The target is a methyltransferase from Alphaproteobacteria: MTGQNRSAAVMQRRRVAPDSLDYFPTPPFATRALCEFLSRGAPSLPLADMRVWEPACGELHMARALGEYFGDVRSSDVHRYGDHEVMDFLFFGGREPETDWIITNPPFVLAEHFIQTALTVAKGGVAMLLRGAFLEGQDRYAHLFERTPPDYVLQFTERVVMLEGRLIRAGEVDPFAEKGGTKASSATSYCWFVWLGGGFEWRDTRLRWIAPCRQRLERPGDYPDYAAVAADRPDDGQIDIADILGEAA

The starting binder is a nanobody (VHH), numbered sequentially along its chain: EVQLVESGGGVVQPGGSLRLSCAASGFDPRTPRESWVRQAPGKGPEWVSAIFVSSGLTYYADSVKGRFTISRDNSKNTLYLQMNSLRPEDTALYYCAKDSPIGLGKRELISSQGTLVTVSS

Structure prediction before any mutation:
Amino acid sequence: MTGQNRSAAVMQRRRVAPDSLDYFPTPPFATRALCEFLSRGAPSLPLADMRVWEPACGELHMARALGEYFGDVRSSDVHRYGDHEVMDFLFFGGREPETDWIITNPPFVLAEHFIQTALTVAKGGVAMLLRGAFLEGQDRYAHLFERTPPDYVLQFTERVVMLEGRLIRAGEVDPFAEKGGTKASSATSYCWFVWLGGGFEWRDTRLRWIAPCRQRLERPGDYPDYAAVAADRPDDGQIDIADILGEAA
Amino acid sequence: EVQLVESGGGVVQPGGSLRLSCAASGFDPRTPRESWVRQAPGKGPEWVSAIFVSSGLTYYADSVKGRFTISRDNSKNTLYLQMNSLRPEDTALYYCAKDSPIGLGKRELISSQGTLVTVSS
């Protein structure tokens, strides 16, 4: 991938405050691809009769796409991004309403904990949008995959463009890129990790490919106006010339 | 059978400190999350703090942030809650709890009997 320069642009743009969750809004087509898979897998159990909780909802891009399929969508986030419930999914006191599904793109550093928490709550399934490399790691195997493997890993065949704090259509100019004017891309691949039900022991994980689907599944209004997104972009506040000249962090 | 045993409760004046501990008697299952829960008289349970064993990541209810510290000694499999700057509203029965998923929508929950913390002048 040319993204060293490209992956450096993406990685160099990944800045979060130490006490905040990473926010990478999910392209709606990726959510719709999951929902198509779930609909085909259980056609006698329509998603429209089910409830879903999206507990890292950000600006609701995923939650709105889920609402095209599920009968009831609960949206929450630990930070206020819009008209959603504000709560910490990892510490909610054990009084949550019943839900059939929990589906989200969790902050990467918290993903294991989101999964473990979601598995205690969701009665029908859990799906998490995660980097493909999430499958790796001796500690993650010992703490998660050994006893609670997913039923499916759904590998996108196209890049799912995931940018910190903004949602830009793949291949369009990203006005927030450090070099300015570069087209939106992502350095890593993403997968849906899906847990369905039953006990976790001795189950094989099935890899399924998600065929190219972005153009078919995109809809008008999926992406914010990138000019308005640029105007609202949070100050990246990291080491730069403005901080030096201003003497303010 | 596993039994969680907590200690360190008692009576203390406002502004005082207590340290609670929680250890398993018998088999001590490895669980992803360990917690302190409190229940004030006439009220429902409140999750006070949690720690994720694999990462050491901690969480605190807003009512106790900056005053309480959860920690763990992994070599002794013992969970702690250091409570500083105690207030009368912290008066409650305090439990430790461990939980893990055992199926979708199902969890194994092990909790202690509870130890009373009373904060009064």

All structures and binding outcomes here are computed predictions, not measurements.

The first mutant combines P32F, G103R and L104I, and predicted binding to the target rises. Binder P32 rests against target Q116, while the larger phenylalanine also reaches T117 and T120 on the same helix. I104 keeps the leucine's contacts with target L119, K123, G125, L196 and G197 and adds G124, V126 and W195. R103, like the glycine, only grazes the target.

The binder also shifts, so that its R107 forms a salt bridge with target E96 and its P101 eases away from target L119 and T120. Burying more nonpolar surface is a plausible reason for the gain, but no single swap can take the credit. All three go into the parent sequence, the best design so far and the basis for the next mutant.

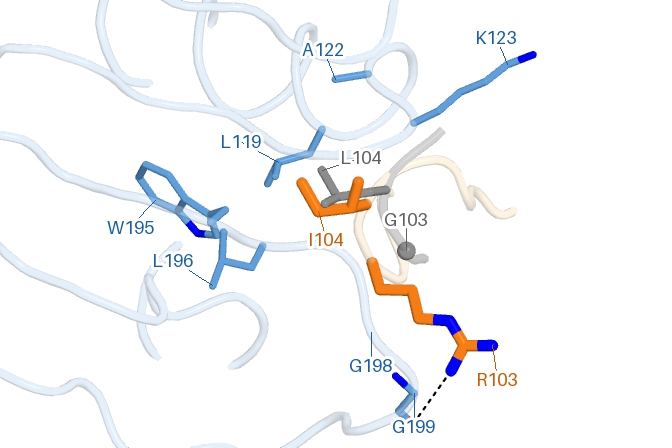
L104I and G103R, with old side chains in gray, new ones in orange, and target residues including L119, K123, W195 and L196 in blue. Only one of the repeated predictions is pictured each time, with dashes for its possible hydrogen bonds; the text goes by what most predictions agree on, which may be fewer bonds.

Consider F32I. Relative to the parent sequence, predicted affinity is lowered. Isoleucine still meets target Q116 and T120 but misses T117, and the binder moves. Both side chains are hydrophobic, so the likely difference is shape, with a flat ring covering this helix face better than a short, branched chain. F32 stays.

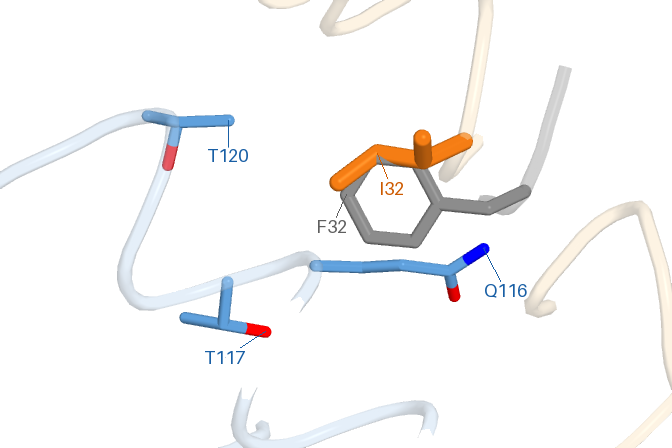
F32I beside target Q116, T117 and T120.

Taken on its own, F52W appears to disfavor binding in the model. Tryptophan lies against target L90 and H113, just as phenylalanine does. Elsewhere, binder L57 picks up target H113, but binder F32, W47 and I104 lose target T117, G94 and K123, respectively. The bigger ring may disturb the surrounding fit without finding a new partner itself. F52 is kept.

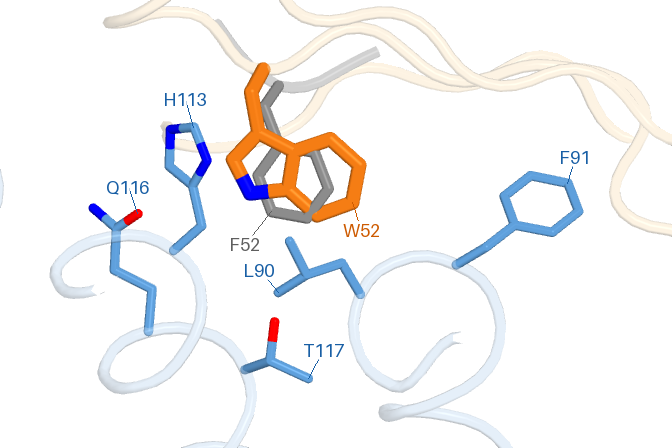
F52W with target L90, F91, H113, Q116 and T117.

Bearing P29F, F32P and K106R, the nanobody is predicted to bind much less strongly. F29 loses the proline's contact with target R147, and going back to proline at 32 gives up target T117 and T120. Neither lysine nor arginine at 106 has a lasting partner.

The binder repositions, gaining contacts that include a salt bridge from its E108 to target R147, and losing others, including the bridge from its R107 to target E96. Removing the F32 ring probably contributes, given the F32I result, though the three effects can't be separated. None of the swaps is retained.

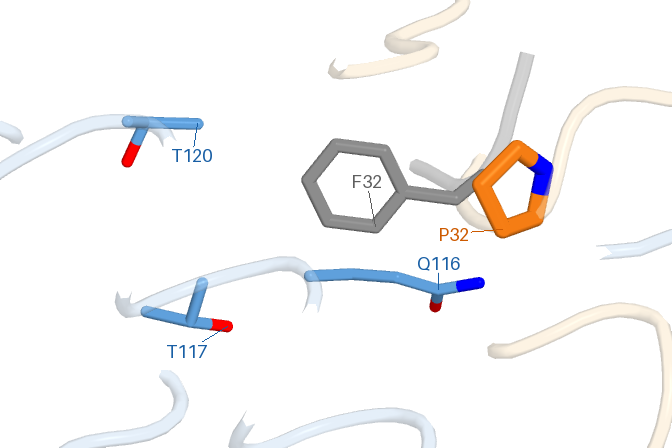
F32P next to target Q116, T117 and T120.

With F52D, Y59K and I102L, the modeled grip on the target is far looser than before. In the parent sequence, F52 sits against target L90 and H113, Y59 covers target D88, L90 and F91, and I102 just brushes target T148. The mutant can't be placed reliably, so its contacts are unknown. A reasonable guess is that charged side chains are poor replacements for rings over a largely greasy patch, although I102L could also play a part. The parent sequence stands.

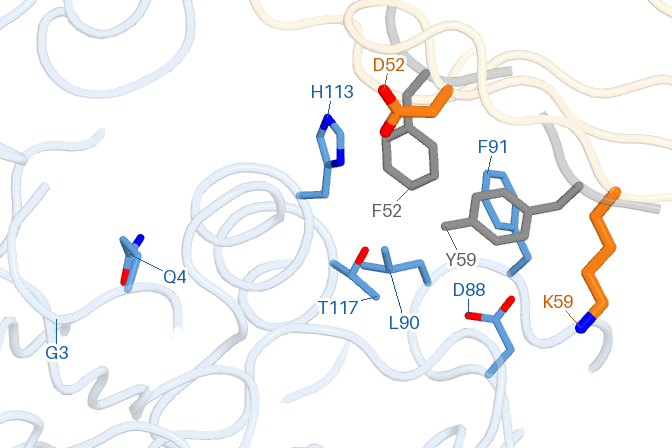
Y59K and F52D, with target residues including D88, L90, F91 and H113.

When R33L is modeled, the complex is strongly destabilized. Binder R33 makes only glancing contact with target L90, T117 and T120, and the leucine mutant has no dependable predicted placement. Such light contacts don't explain so large a loss. Arginine may help organize the binder's own loops, and it stays.

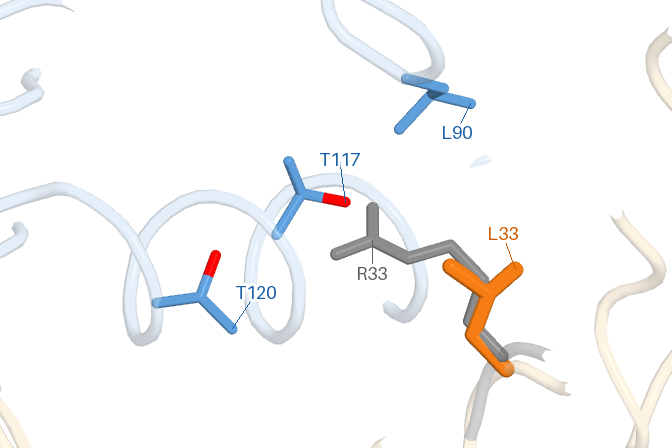
R33L near target L90, T117 and T120.

Try T58S, and predicted binding holds about steady. Threonine only skims target Q4, and serine, a methyl group smaller, has no persistent contact. Binder D99 ends up near the like-charged target E96 at no evident cost. The methyl seems to matter little, and the parent sequence keeps T58.

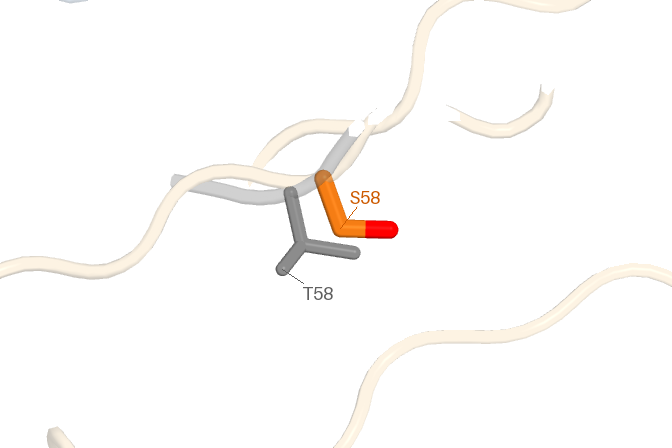
T58S, with no target residue close enough to be drawn.

Now take L57F, which lowers computed affinity relative to the parent sequence. Leucine sits at the fringe of target L90 and L110. Phenylalanine makes fuller contact with L110, while binder R30 loses its contact with target R147. That trade may be the cost, and it shows why a local gain has to be weighed against the whole interface. L57 remains.

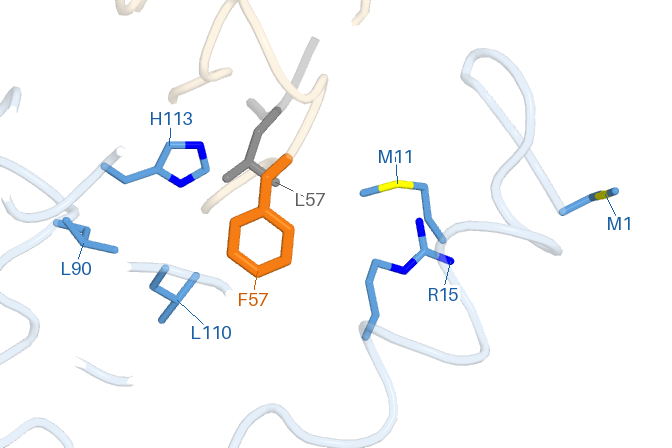
L57F among target residues including L90, L110 and H113.

By itself, P101V is predicted to favor binding. Proline only brushes target Q116, L119, T120 and T148, whereas valine settles onto L119 and T120. Its branched, nonpolar side chain presumably suits the leucine and the threonine methyl on this helix, enough to outweigh binder I104 losing target K123. V101 joins the parent sequence.

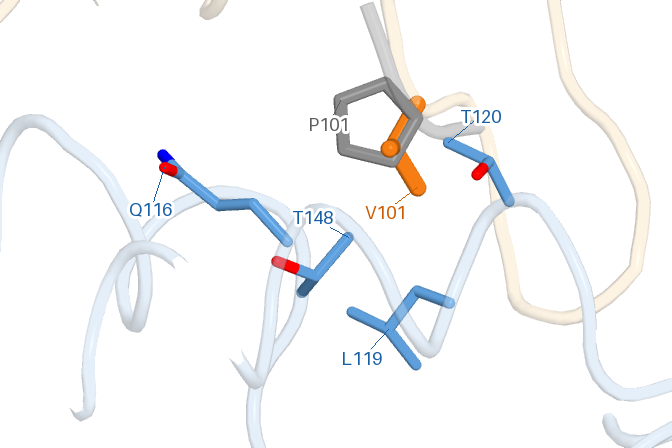
P101V with target Q116, L119, T120 and T148.

Carrying G105F, the binder is expected to bind less strongly. Glycine makes backbone-to-backbone hydrogen bonds with target L119 and A122. Phenylalanine keeps only the L119 bond and spreads over target L119, A122, G124 to V126, and W195 to G197.

Much of that surface is already used by binder I104, which now loses target L119, G125 and L196 and meets T148 instead. The two side chains seem to compete for one site, and new contacts from binder R33 to target L90 and binder S55 to target H113 don't make up for it. G105 is kept.

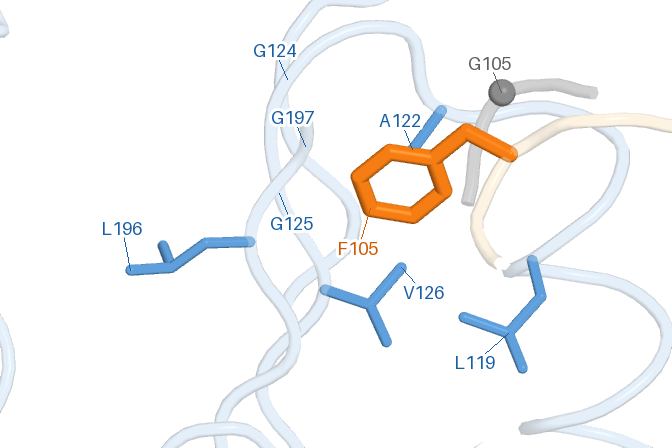
G105F with target residues including L119, A122, G125 and L196.

The E34D mutant's predicted grip is tighter than before. Neither acid has a steady contact with the target, so shortening the side chain probably acts indirectly. Binder V101 gains target Q116, binder I102 makes a backbone hydrogen bond to target T148, and binder I104 regains target K123 while losing W195. Binder G105 gives up its hydrogen bonds to target L119 and A122. The contacts alone don't say why this exchange comes out ahead. D34 is carried forward.

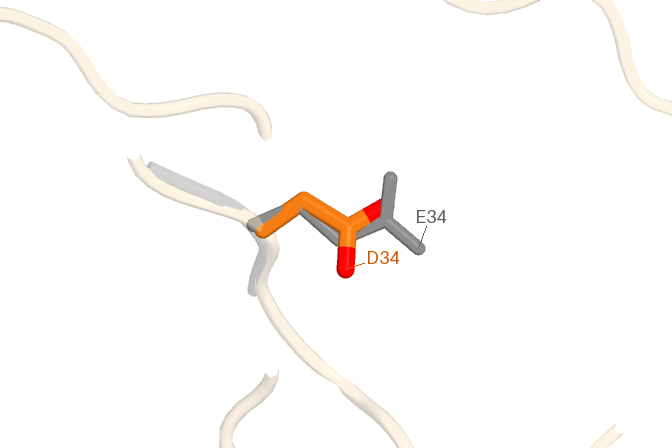
E34D, with no target residue near enough to show.

Modeling D99N gives a greatly destabilized complex. Aspartate lightly touches target T120, and asparagine holds no lasting contact. Binder V101 loses target Q116 and binder I102 loses its bond to target T148, while binder I104 returns to target W195. Since asparagine has nearly the same shape as aspartate, the charge may be what supports this binder loop. D99 stays.

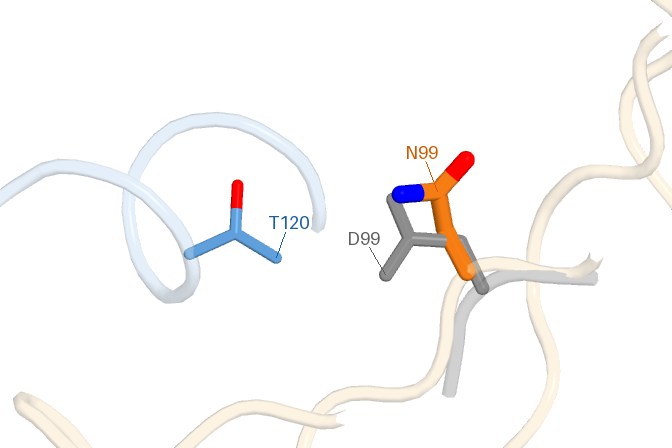
D99N beside target T120.

With P29A, binding is about level, according to the model. Proline leans on target R147, which alanine hardly reaches, and binder R30 comes close to that same positive charge. Neither change seems costly, which suggests that losing the proline contact was not the main problem in the earlier mutant containing P29F. The parent sequence keeps P29.

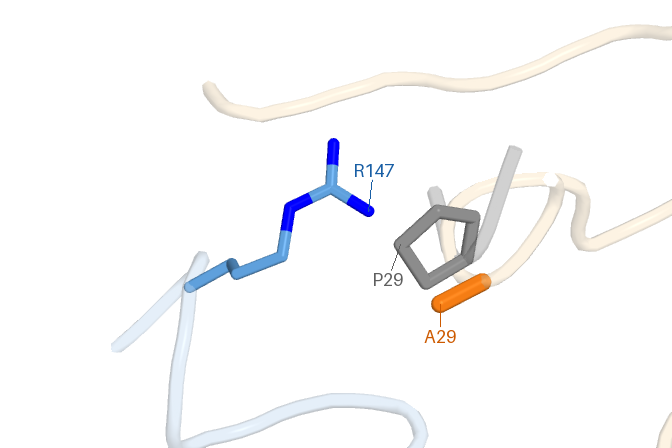
P29A beside target R147.

Consider D99G: predicted affinity falls far below that of the parent sequence. The faint contact with target T120 disappears, and again binder V101 loses target Q116 while binder I104 gains target W195. Binder I102 keeps its hydrogen bond this time, so breaking it can't be the common cause. Both swaps at 99 remove the carboxylate, pointing to a structural role that the target contacts don't reveal. D99 is retained.

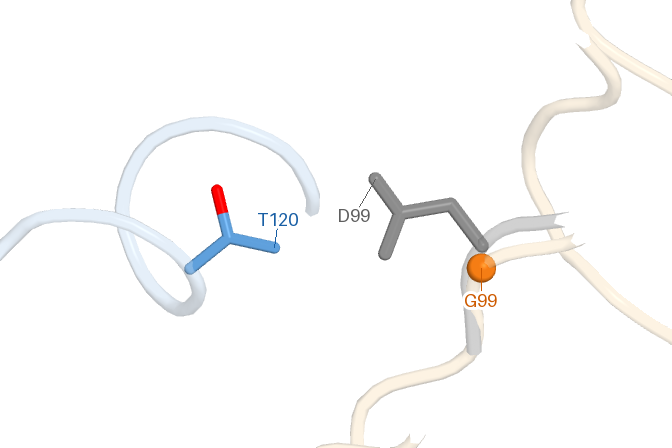
D99G near target T120.

On its own, F52Y appears roughly neutral for predicted binding. Tyrosine preserves the ring contacts with target L90 and H113 and adds hydrogen bonds to target T117 and the L90 backbone. Binder F32 also picks up T117. The new bonds may only repay the cost of taking the hydroxyl out of water. F52 stays in place.

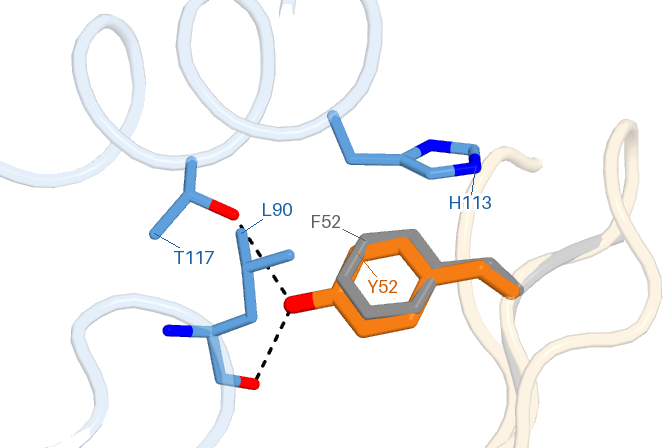
F52Y with target L90, H113 and T117.

Bearing F52T, the binder is computed to bind less strongly. Threonine still touches target H113 but no longer reaches L90, and binder S54 loses its hydrogen bond to target E112. Together with the other swaps here, this suggests that a single six-membered ring is the size that best spans L90 and H113. The swap is dropped.

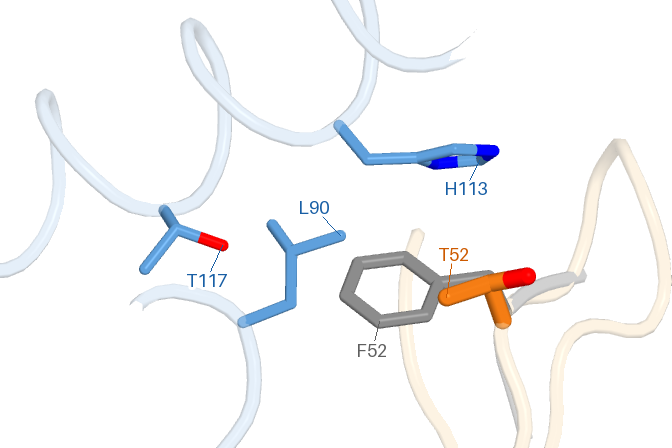
F52T alongside target L90, H113 and T117.

The best design overall carries P32F, E34D, P101V, G103R and L104I, and is predicted to bind far better than the start, with a confidently modeled interface: EVQLVESGGGVVQPGGSLRLSCAASGFDPRTFRDSWVRQAPGKGPEWVSAIFVSSGLTYYADSVKGRFTISRDNSKNTLYLQMNSLRPEDTALYYCAKDSVIRIGKRELISSQGTLVTVSS

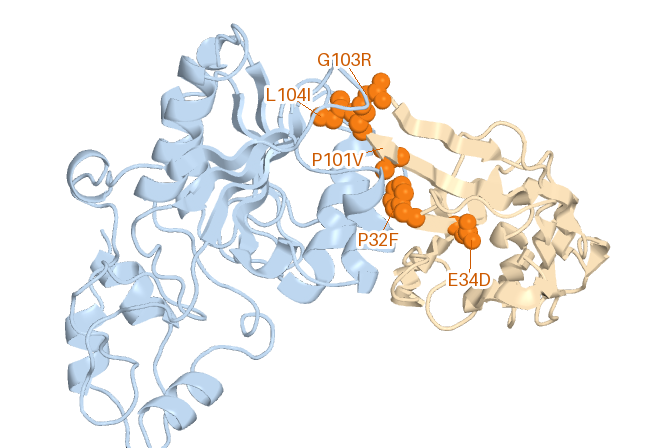
The whole final complex, with the target in pale blue, the binder in pale orange, and side chains that differ from the start as orange spheres.

For this target, the predictions favor closely fitted nonpolar side chains on three neighboring patches. Around target L90, F91 and H113, binder W47, A50, F52 and Y59 provide mostly aromatic cover, with phenylalanine or tyrosine preferred at 52. The target helix bearing Q116, L119 and T120 favors a ring at binder 32 and valine at 101. Binder I104 occupies the surface formed by target L119, K123, G125, L196 and G197, and glycine at binder 105 appears to leave it room.

Polar contacts complete the modeled interface, though their separate contributions are untested. Binder S54, S55 and the I102 backbone hydrogen-bond to target E112, H113 and T148, respectively, and binder R103 forms a salt bridge with target E201.

The predictions also favor R33, D34 and D99 in the binder despite their scant target contact, while P29A and T58S make little difference. They argue against extra bulk at 57 or 105, tryptophan or a small residue at 52, losing the ring at 32 and, more tentatively, putting charges over target L90 and F91.